# Changes to a minibinder against UPF0201 protein CVV28_09545

The starting design is a 63-residue minibinder modelled against UPF0201 protein CVV28_09545 from Methanobacteriales, or possibly one domain of it.

Target sequence: MECLVEISSKINLTEDPEKVKKSIHNIFPKGNIQQDADKFFLKGNKDLLNNFKKTLEKREIIAVARLIMDNSLNDNTLTFYISKQTAFVNEINFSEGNSPLGDIQIKIDSSNLEEVLNWLAPIEEFDKF

Starting design: MLTKKEREAIKKEIIKDMKEIKKKSNSKKVSKEMIQLLNEFFFFSNLDPEDQKEIKKEIEKLL

In silico complex, binder last:
């Protein structure tokens, strides 16, 4: 399974950059956060998503996550958002990407997004129909 | 520790952003949403309580 993952968040003038980094690393602890202008970035493969996947399982929100991700597909790209504030306290709260302070954006590119989604947020057999 | 220039710049930006949000809304719910958003600005900032109190006073004039 091959995919390209980019995780990013805006750094507002009002924010402490270290708090923004903490929000990202709480949910996506692998990789080194890089900065370009007023944004932090993490780029990599599916290994960036391992803790995010475990968190979906621990919080029992896989079905909700799958629904949101299925509605966020565009060609070979999946884009969705989680709250920066709740990420700071190790919680996943999906958002619409329009928060005034900005959200954490997760962008996944793959030629087979269904395979990625089935791994990241699997559907139970009874839920398929 | 924030310098005086940094504190003033952050205050101006918060007040500017809150004014913009108020301007776009006609809803009674806007006051609750603005208070919640202000707390998020404070949480992610390094402003001390006195700076926060000053900004709250300015924002209350908008409500």
């Amino acid at each position: 399974m091959e995919c390209l993952v980019e995780i990013s968040s805006k750094i507002n003038l009002t924010e402490d950059p270290e708090k923004v980094k903490k929000s990202i690393h709480n949910i996506f602890p692998k990789g080194n956060i890089q900065q370009d202008a007023d944004k932090f970035f993490l780029k990599g493969n599916k290994d960036l998503l391992n803790n995010f996947k475990k968190t979906l399982e621990k919080r029992e929100i896989i079905a909700v996550a799958r629904l949101i991700m299925d509605n966020s597909l565009n060609d070979n790209t999946l884009t969705f958002y989680i709250s920066k504030q709740t990420a700071f306290v190790n919680e996943i709260n999906f958002s619409e990407g329009n928060s005034p302070l900005g959200d954490i954006q997760i962008k996944i590119d793959s030629s087979n997004l269904e395979e990625v989604l089935n791994w990241l947020a699997p559907i139970e057999e009874f839920d398929k129909f | 520790m924030l310098t005086k220039k940094e504190r003033e710049a952050i205050k101006k930006e918060i007040i500017k952003d809150m004014k913009e949000i108020k301007k776009k809304s006609n809803s009674k719910k806007v006051s609750k949403e603005m208070i919640q958003l202000l707390n998020e600005f404070f949480f992610f900032s390094n402003l001390d309580p006195e700076d926060q109190k000053e900004i709250k006073k300015e924002i209350e004039k908008l409500l």

The binder's first helix lays I10, E13 and I14 against a target loop at L13 and T14, while I21 reaches target P100. The second helix contributes L37, E40, F41, F43 and F44, with F44 lying among target E15, K19, K84, Q85 and F88. Around the end of this helix, the binder makes hydrogen bonds to target D16 and K19.

All structures, and all verdicts on whether binding rises, falls or holds, come from computation rather than measurement. Each mutant is compared with the parent sequence, the best design up to that point. Changes always refer to binder residues.

## I14->D and I21->L

Both positions are in the first helix, I14 against target T14 and I21 against target P100. Predicted binding is much weaker, and the mutant has no reliable placement on the target. Aspartate puts a charge where a nonpolar contact was and is a poor helix former, which may matter more than the conservative leucine change.

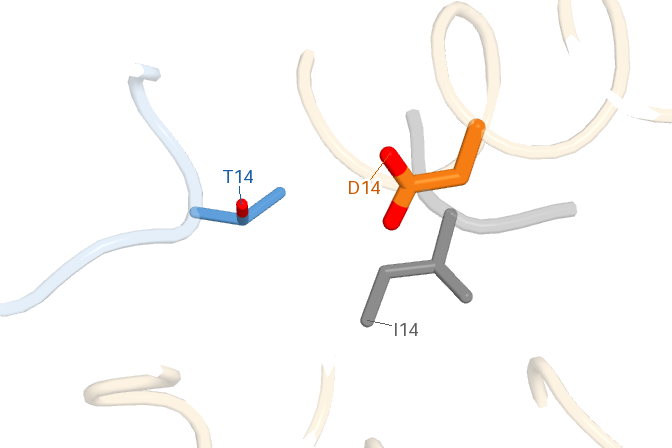
I14->D beside target T14, with the old side chain gray, the new one orange and target residues blue. Dashes in these pictures mark polar contacts in a single prediction; the description keeps to bonds found in a majority of the models.

## A9->S, I10->F and F43->Y

A9 grazes target L13, and I10 rests on target T14. F43 lies against target F88 and hydrogen-bonds through its backbone to target K19. The mutant is predicted to bind far more weakly, with no dependable docking. A ring at 10 or a hydroxyl at 43 could crowd these contacts.

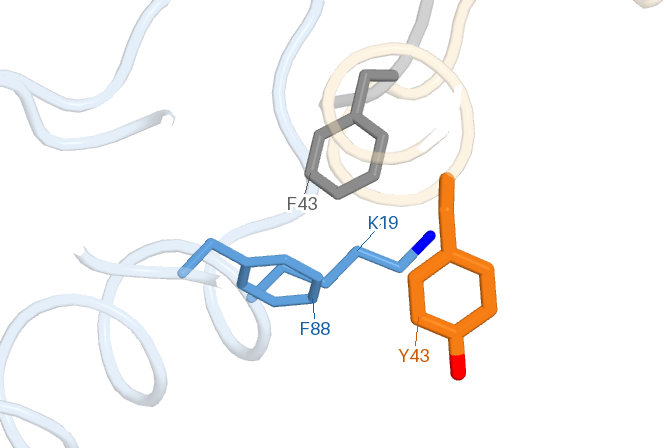
F43->Y with target K19 and F88.

## F41->L, F43->W and N46->H

F41 touches target T14 and L101, F43 meets target K19 and F88, and N46, in the loop after the second helix, hydrogen-bonds to target D16. These changes leave predicted binding much weaker and the pose uncertain. Shrinking one aromatic side chain while enlarging another may spoil the fit of the helix.

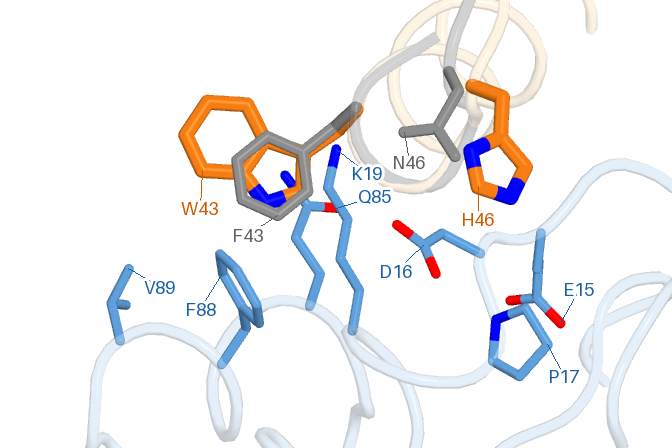
N46->H and F43->W near target D16, K19 and F88.

## E13->R, F43->K and F44->H

E13 sits on target L13 and T14, and F43 on target F88. F44 spans target E15, K19, K84, Q85 and F88, its backbone bonded to that of target D16. Much weaker binding is predicted, without a credible complex. Both phenylalanines become polar, and the new lysine may also repel target K19.

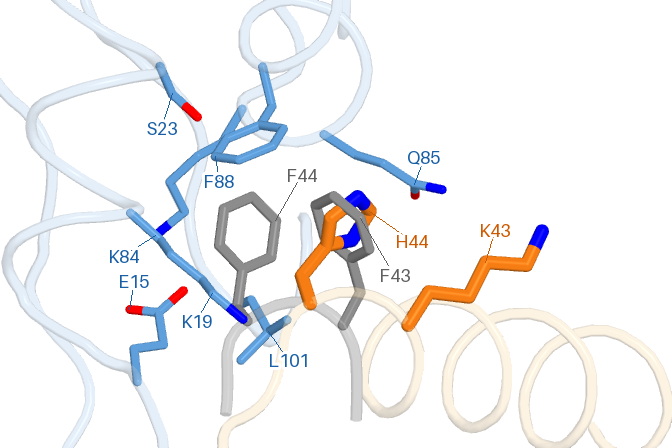
F44->H and F43->K, overlaid on the parent's pose, near target K19, K84 and F88.

## I10->V, F43->W and N46->R

The old residues contact target T14, F88 and D16, respectively. Computed binding is far weaker, and no arrangement is convincing. Arginine might be expected to pair with target D16, but any such benefit fails to rescue a mutant that also trims position 10 and enlarges position 43.

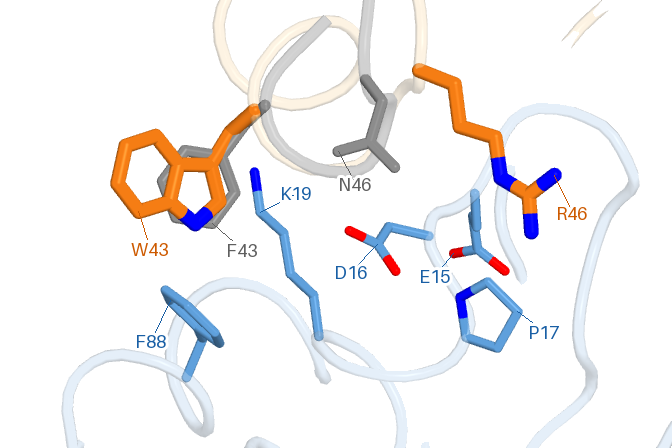
N46->R and F43->W with target D16, K19 and F88.

## L37->Y, F44->L and S45->G

L37 leans on target P100, F44 sits between target K19, Q85 and their neighbours, and the S45 backbone bonds to target K19. Predicted binding comes out much weaker, with the binder's position unresolved. Branched leucine may fill the site at 44 poorly, glycine may loosen the loop, or tyrosine may be too bulky.

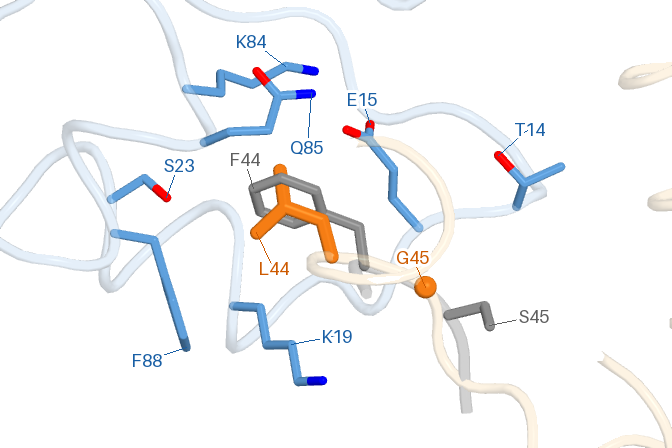
F44->L and S45->G near target E15, K19 and Q85.

## F44->Y and S45->A

This mutant adds a hydroxyl to the ring lying against target K84, Q85 and F88, and removes one from the serine whose backbone meets target K19. Binding is predicted to be weaker, and the pose is unreliable. The tyrosine hydroxyl may lack room, or the serine may help shape the turn out of the helix.

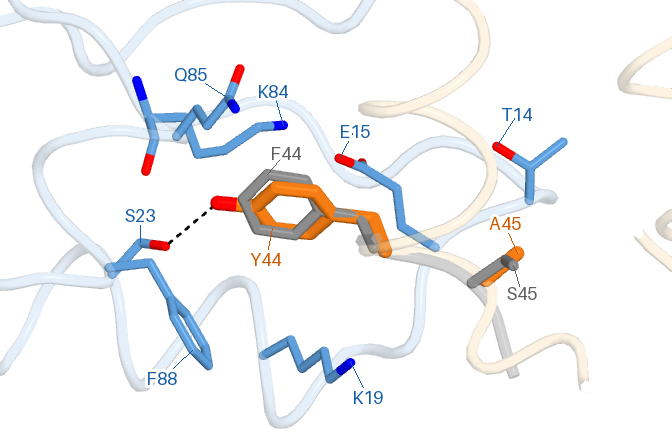
F44->Y and S45->A near target K19, K84 and F88.

## L37->M, E40->F and F43->I

Along the second helix, these residues touch target P100, Q85 and F88, respectively. Predicted binding is essentially unchanged, so the starting design remains the parent sequence.

M37 keeps target P100, F40 reaches target L101 as well as Q85, and I43 preserves both the target F88 contact and the backbone bond to K19. Binder F44 gains target V20, while F41 loses target T14. The gains and losses may cancel, and position 43 evidently can do without a ring in this combination.

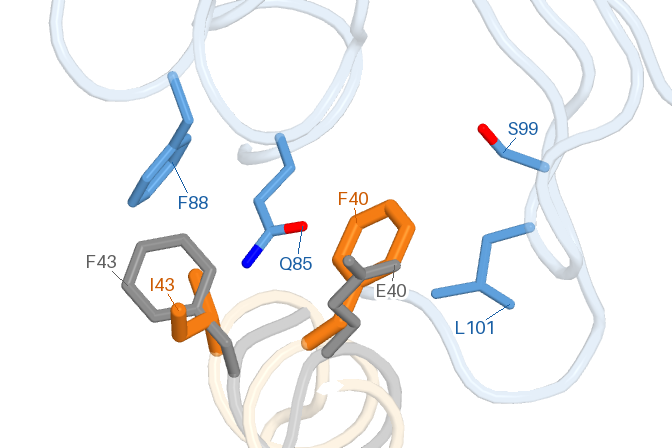
F43->I and E40->F with target Q85, F88 and L101.

## I14->M and F44->M

I14 rests on target T14, and F44 contacts target E15, K19, K84, Q85 and F88. Predicted binding is stronger, and both methionines enter the parent sequence.

M14 still touches target T14. M44 retains target E15, K19, Q85 and the backbone bond to D16, and exchanges K84 and F88 for V20 and L101. A flexible, unbranched side chain may reach these nonpolar residues more easily than a rigid ring, though neither change is tested alone. Binder F41 shifts from target T14 to P100, E40 loosens from target Q85, and N46 loses its hydrogen bond to target D16.

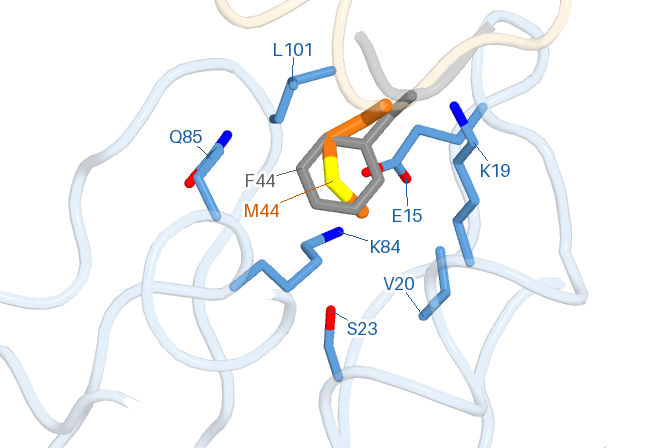
F44->M among target E15, K19, V20, Q85 and L101.

## E40->P, F43->L and S45->A

E40 now only brushes target Q85 and L101. F43 lies on target Q85 and F88, and the backbones of F43 and S45 bond to target K19. The result is much weaker predicted binding, with no settled pose. Proline lacks a backbone NH and plausibly disrupts the helix just ahead of these contacts.

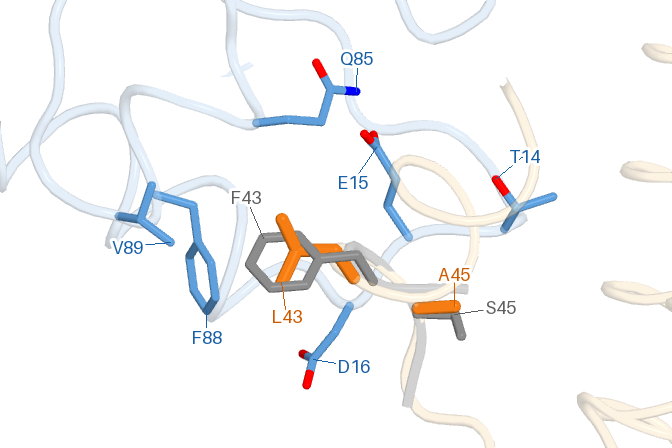
F43->L and S45->A near target E15, Q85 and F88.

## E13->R, K23->E and K24->E

In the first helix, E13 touches target L13 and T14, while neither lysine has a lasting target contact. This mutant is predicted to bind more strongly and becomes the parent sequence.

R13 touches the same target residues, and the glutamates stay clear of the interface, so the contacts do not explain the gain. A better charge balance within the lysine-rich helix is one possibility. The earlier loss with E13->R now seems more likely due to its companion changes at 43 and 44.

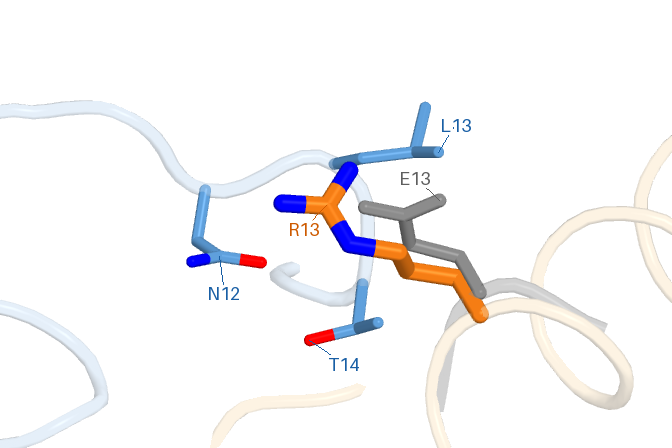
E13->R beside target N12, L13 and T14.

## E40->L, F41->V and M44->H

E40 skims target Q85 and L101, and F41 covers target P100 and L101. M44 lies among target E15, K19, V20, K84, Q85 and L101. Modelled binding is far weaker, and the complex is poorly defined. Short valine and polar histidine probably cover the nonpolar surface around target L101 less well.

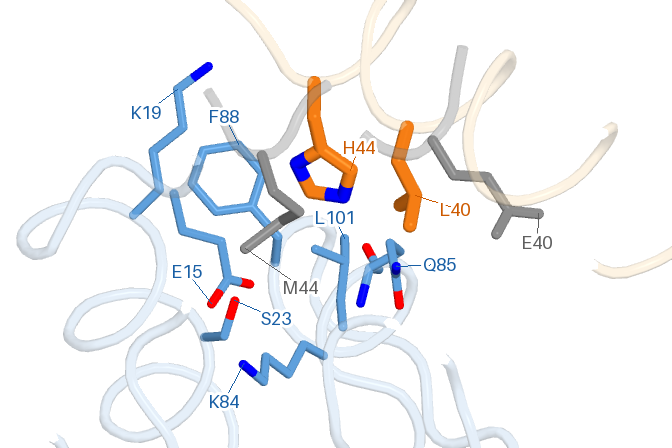
M44->H and E40->L, overlaid on the parent's pose, near target K19, Q85 and L101.

## F41->L and M44->Q

Both old residues touch target L101, with F41 also on P100 and M44 on V20. Predicted binding turns much weaker, leaving no trustworthy pose. Glutamine has roughly methionine's length but a polar tip, so reach alone may be insufficient; the lost ring at 41 could also be responsible.

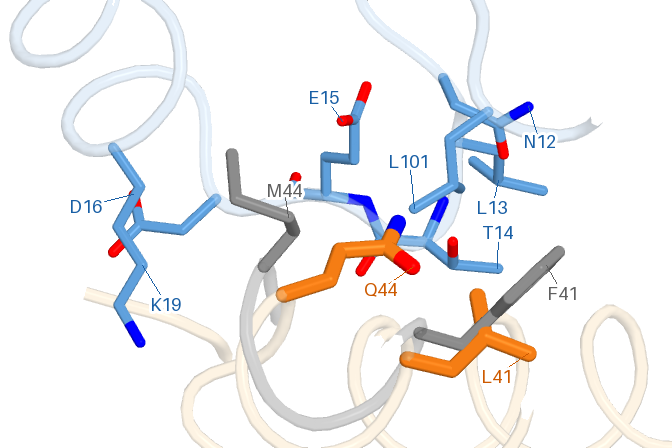
M44->Q and F41->L, overlaid on the parent's pose, near target E15, K19 and L101.

## D17->H, F41->Y and F43->W

D17, in the first helix, lightly touches target N12. F41 sits on target P100 and L101, and F43 on target Q85 and F88. Far weaker binding is predicted.

H17 grazes target P100, Y41 trades P100 for T14, and W43 adds target V89 to its existing contacts. Meanwhile binder I21 loses target P100, and M44 loses target L101. The larger rings may displace the binder from this nonpolar loop, a cost the extra tryptophan contact does not repay.

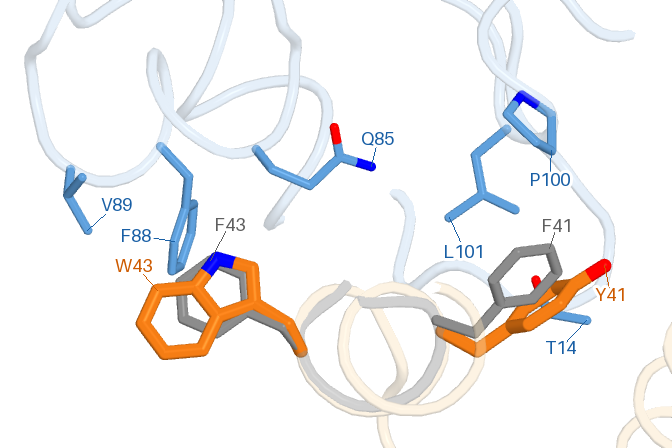
F43->W and F41->Y with target T14, F88, V89, P100 and L101.

## R13->W, M44->K and N46->Y

R13 lies over target L13 and T14, M44 reaches target V20 and L101, and N46 touches target D16. With these changes, predicted binding is much weaker and the docking uncertain. Lysine brings a positive charge close to target K19 and K84, and the added rings may be too large for their sites.

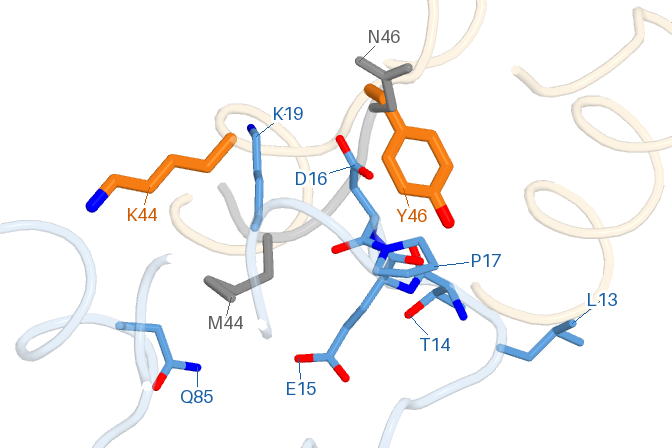
M44->K and N46->Y, overlaid on the parent's pose, near target E15, D16 and K19.

## I21->H, E40->K and M44->R

I21 contacts target P100, E40 is marginally against target Q85 and L101, and M44 sits by target K19, V20 and K84. The mutant shows much weaker computed binding and no reliable pose. Two nonpolar contacts turn polar, and the added positive charge probably suits the nearby target lysines poorly.

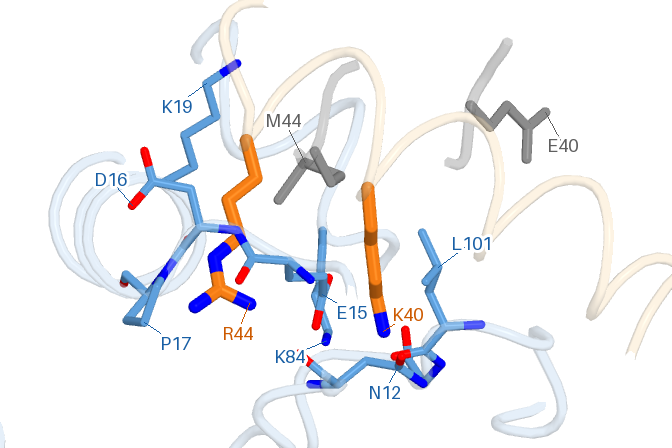
M44->R and E40->K, overlaid on the parent's pose, near target K19, K84 and L101.

## F41->L, M44->R and S45->N

F41 and M44 share target L101, and the S45 backbone bonds to target K19. Predicted binding is far weaker, and no placement is dependable. Losing nonpolar cover at both 41 and 44 is a likely cause, though asparagine could also alter the loop.

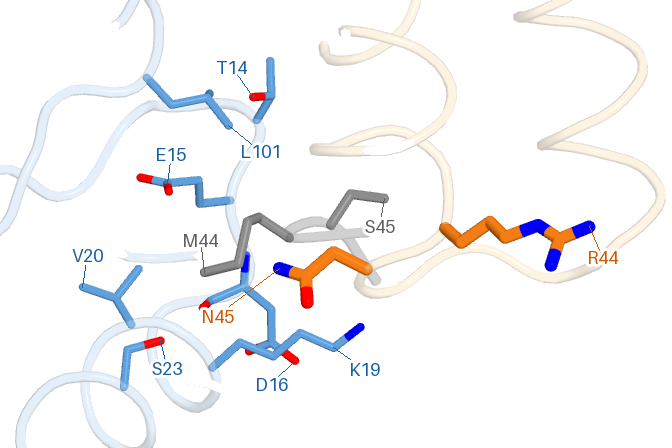
M44->R and S45->N, overlaid on the parent's pose, near target K19, V20 and L101.

## S27->G, L37->I and N46->A

S27, in the loop between the first two helices, has no persistent target contact. L37 touches target P100, and N46 touches target D16. Stronger binding is predicted, and all three changes join the parent sequence.

I37 and A46 keep the same partners, G27 stays off the target, and M44 loses target K84. These contacts offer no clear explanation. Glycine may ease the turn, and alanine may cost little because N46 has already lost its hydrogen bond.

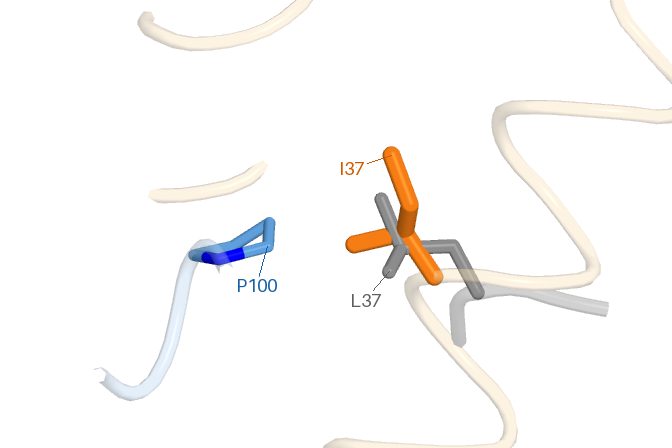
L37->I against target P100.

## R13->F and E40->Q

R13 rests on target L13 and T14, and in this parent E40 lies against target Q85 again. Predicted binding is much weaker, with no convincing complex. The target loop may prefer a flexible, charged neighbour to a ring, or the lost charge at 40 may matter, although the earlier mutant containing F40 holds level without it.

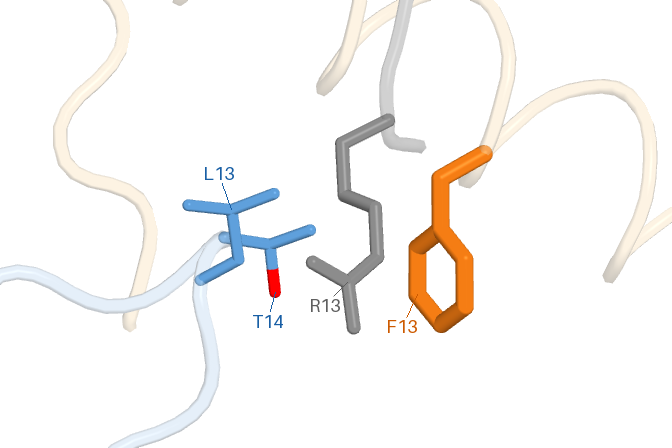
R13->F beside target L13 and T14.

## The overall best design

The best design carries E13->R, I14->M, K23->E, K24->E, S27->G, L37->I, F44->M and N46->A. Its predicted binding is much stronger than that of the starting design, and its interface is modelled with confidence.

Final sequence: MLTKKEREAIKKRMIKDMKEIKEESNGKKVSKEMIQILNEFFFMSALDPEDQKEIKKEIEKLL

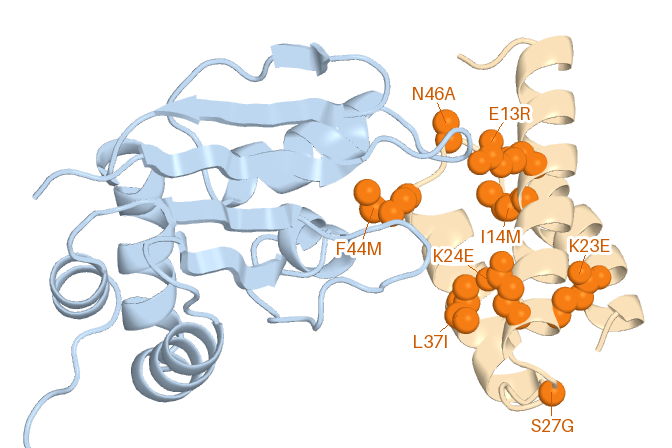
The final complex, with the target pale blue, the binder pale orange and side chains that differ from the start as orange spheres.

## What this target wants from a binder

The predictions favor a nonpolar side chain at binder position 44, with methionine reaching target E15, K19, V20 and L101. They favor phenylalanine at 41 over target P100 and L101, and phenylalanine, or possibly isoleucine, at 43 against target F88. The backbone at 43 to 45 supplies the hydrogen bonds to target D16 and K19, and the favored designs all keep S45, with a small residue at 46 in the best one.

Around this core, medium-sized nonpolar residues suit the site: I21 and I37 on target P100, and I10 and M14 on target T14. Flexible R13 covers target L13 and T14, while E40 meets target Q85.

The predictions argue against polar or charged residues at 44, replacing F41, tryptophan at 43, proline in the second helix, aspartate at 14, and bulky rings at 10, 13 or 46. Every mutant combines changes, so these preferences are inferred from patterns rather than isolated effects.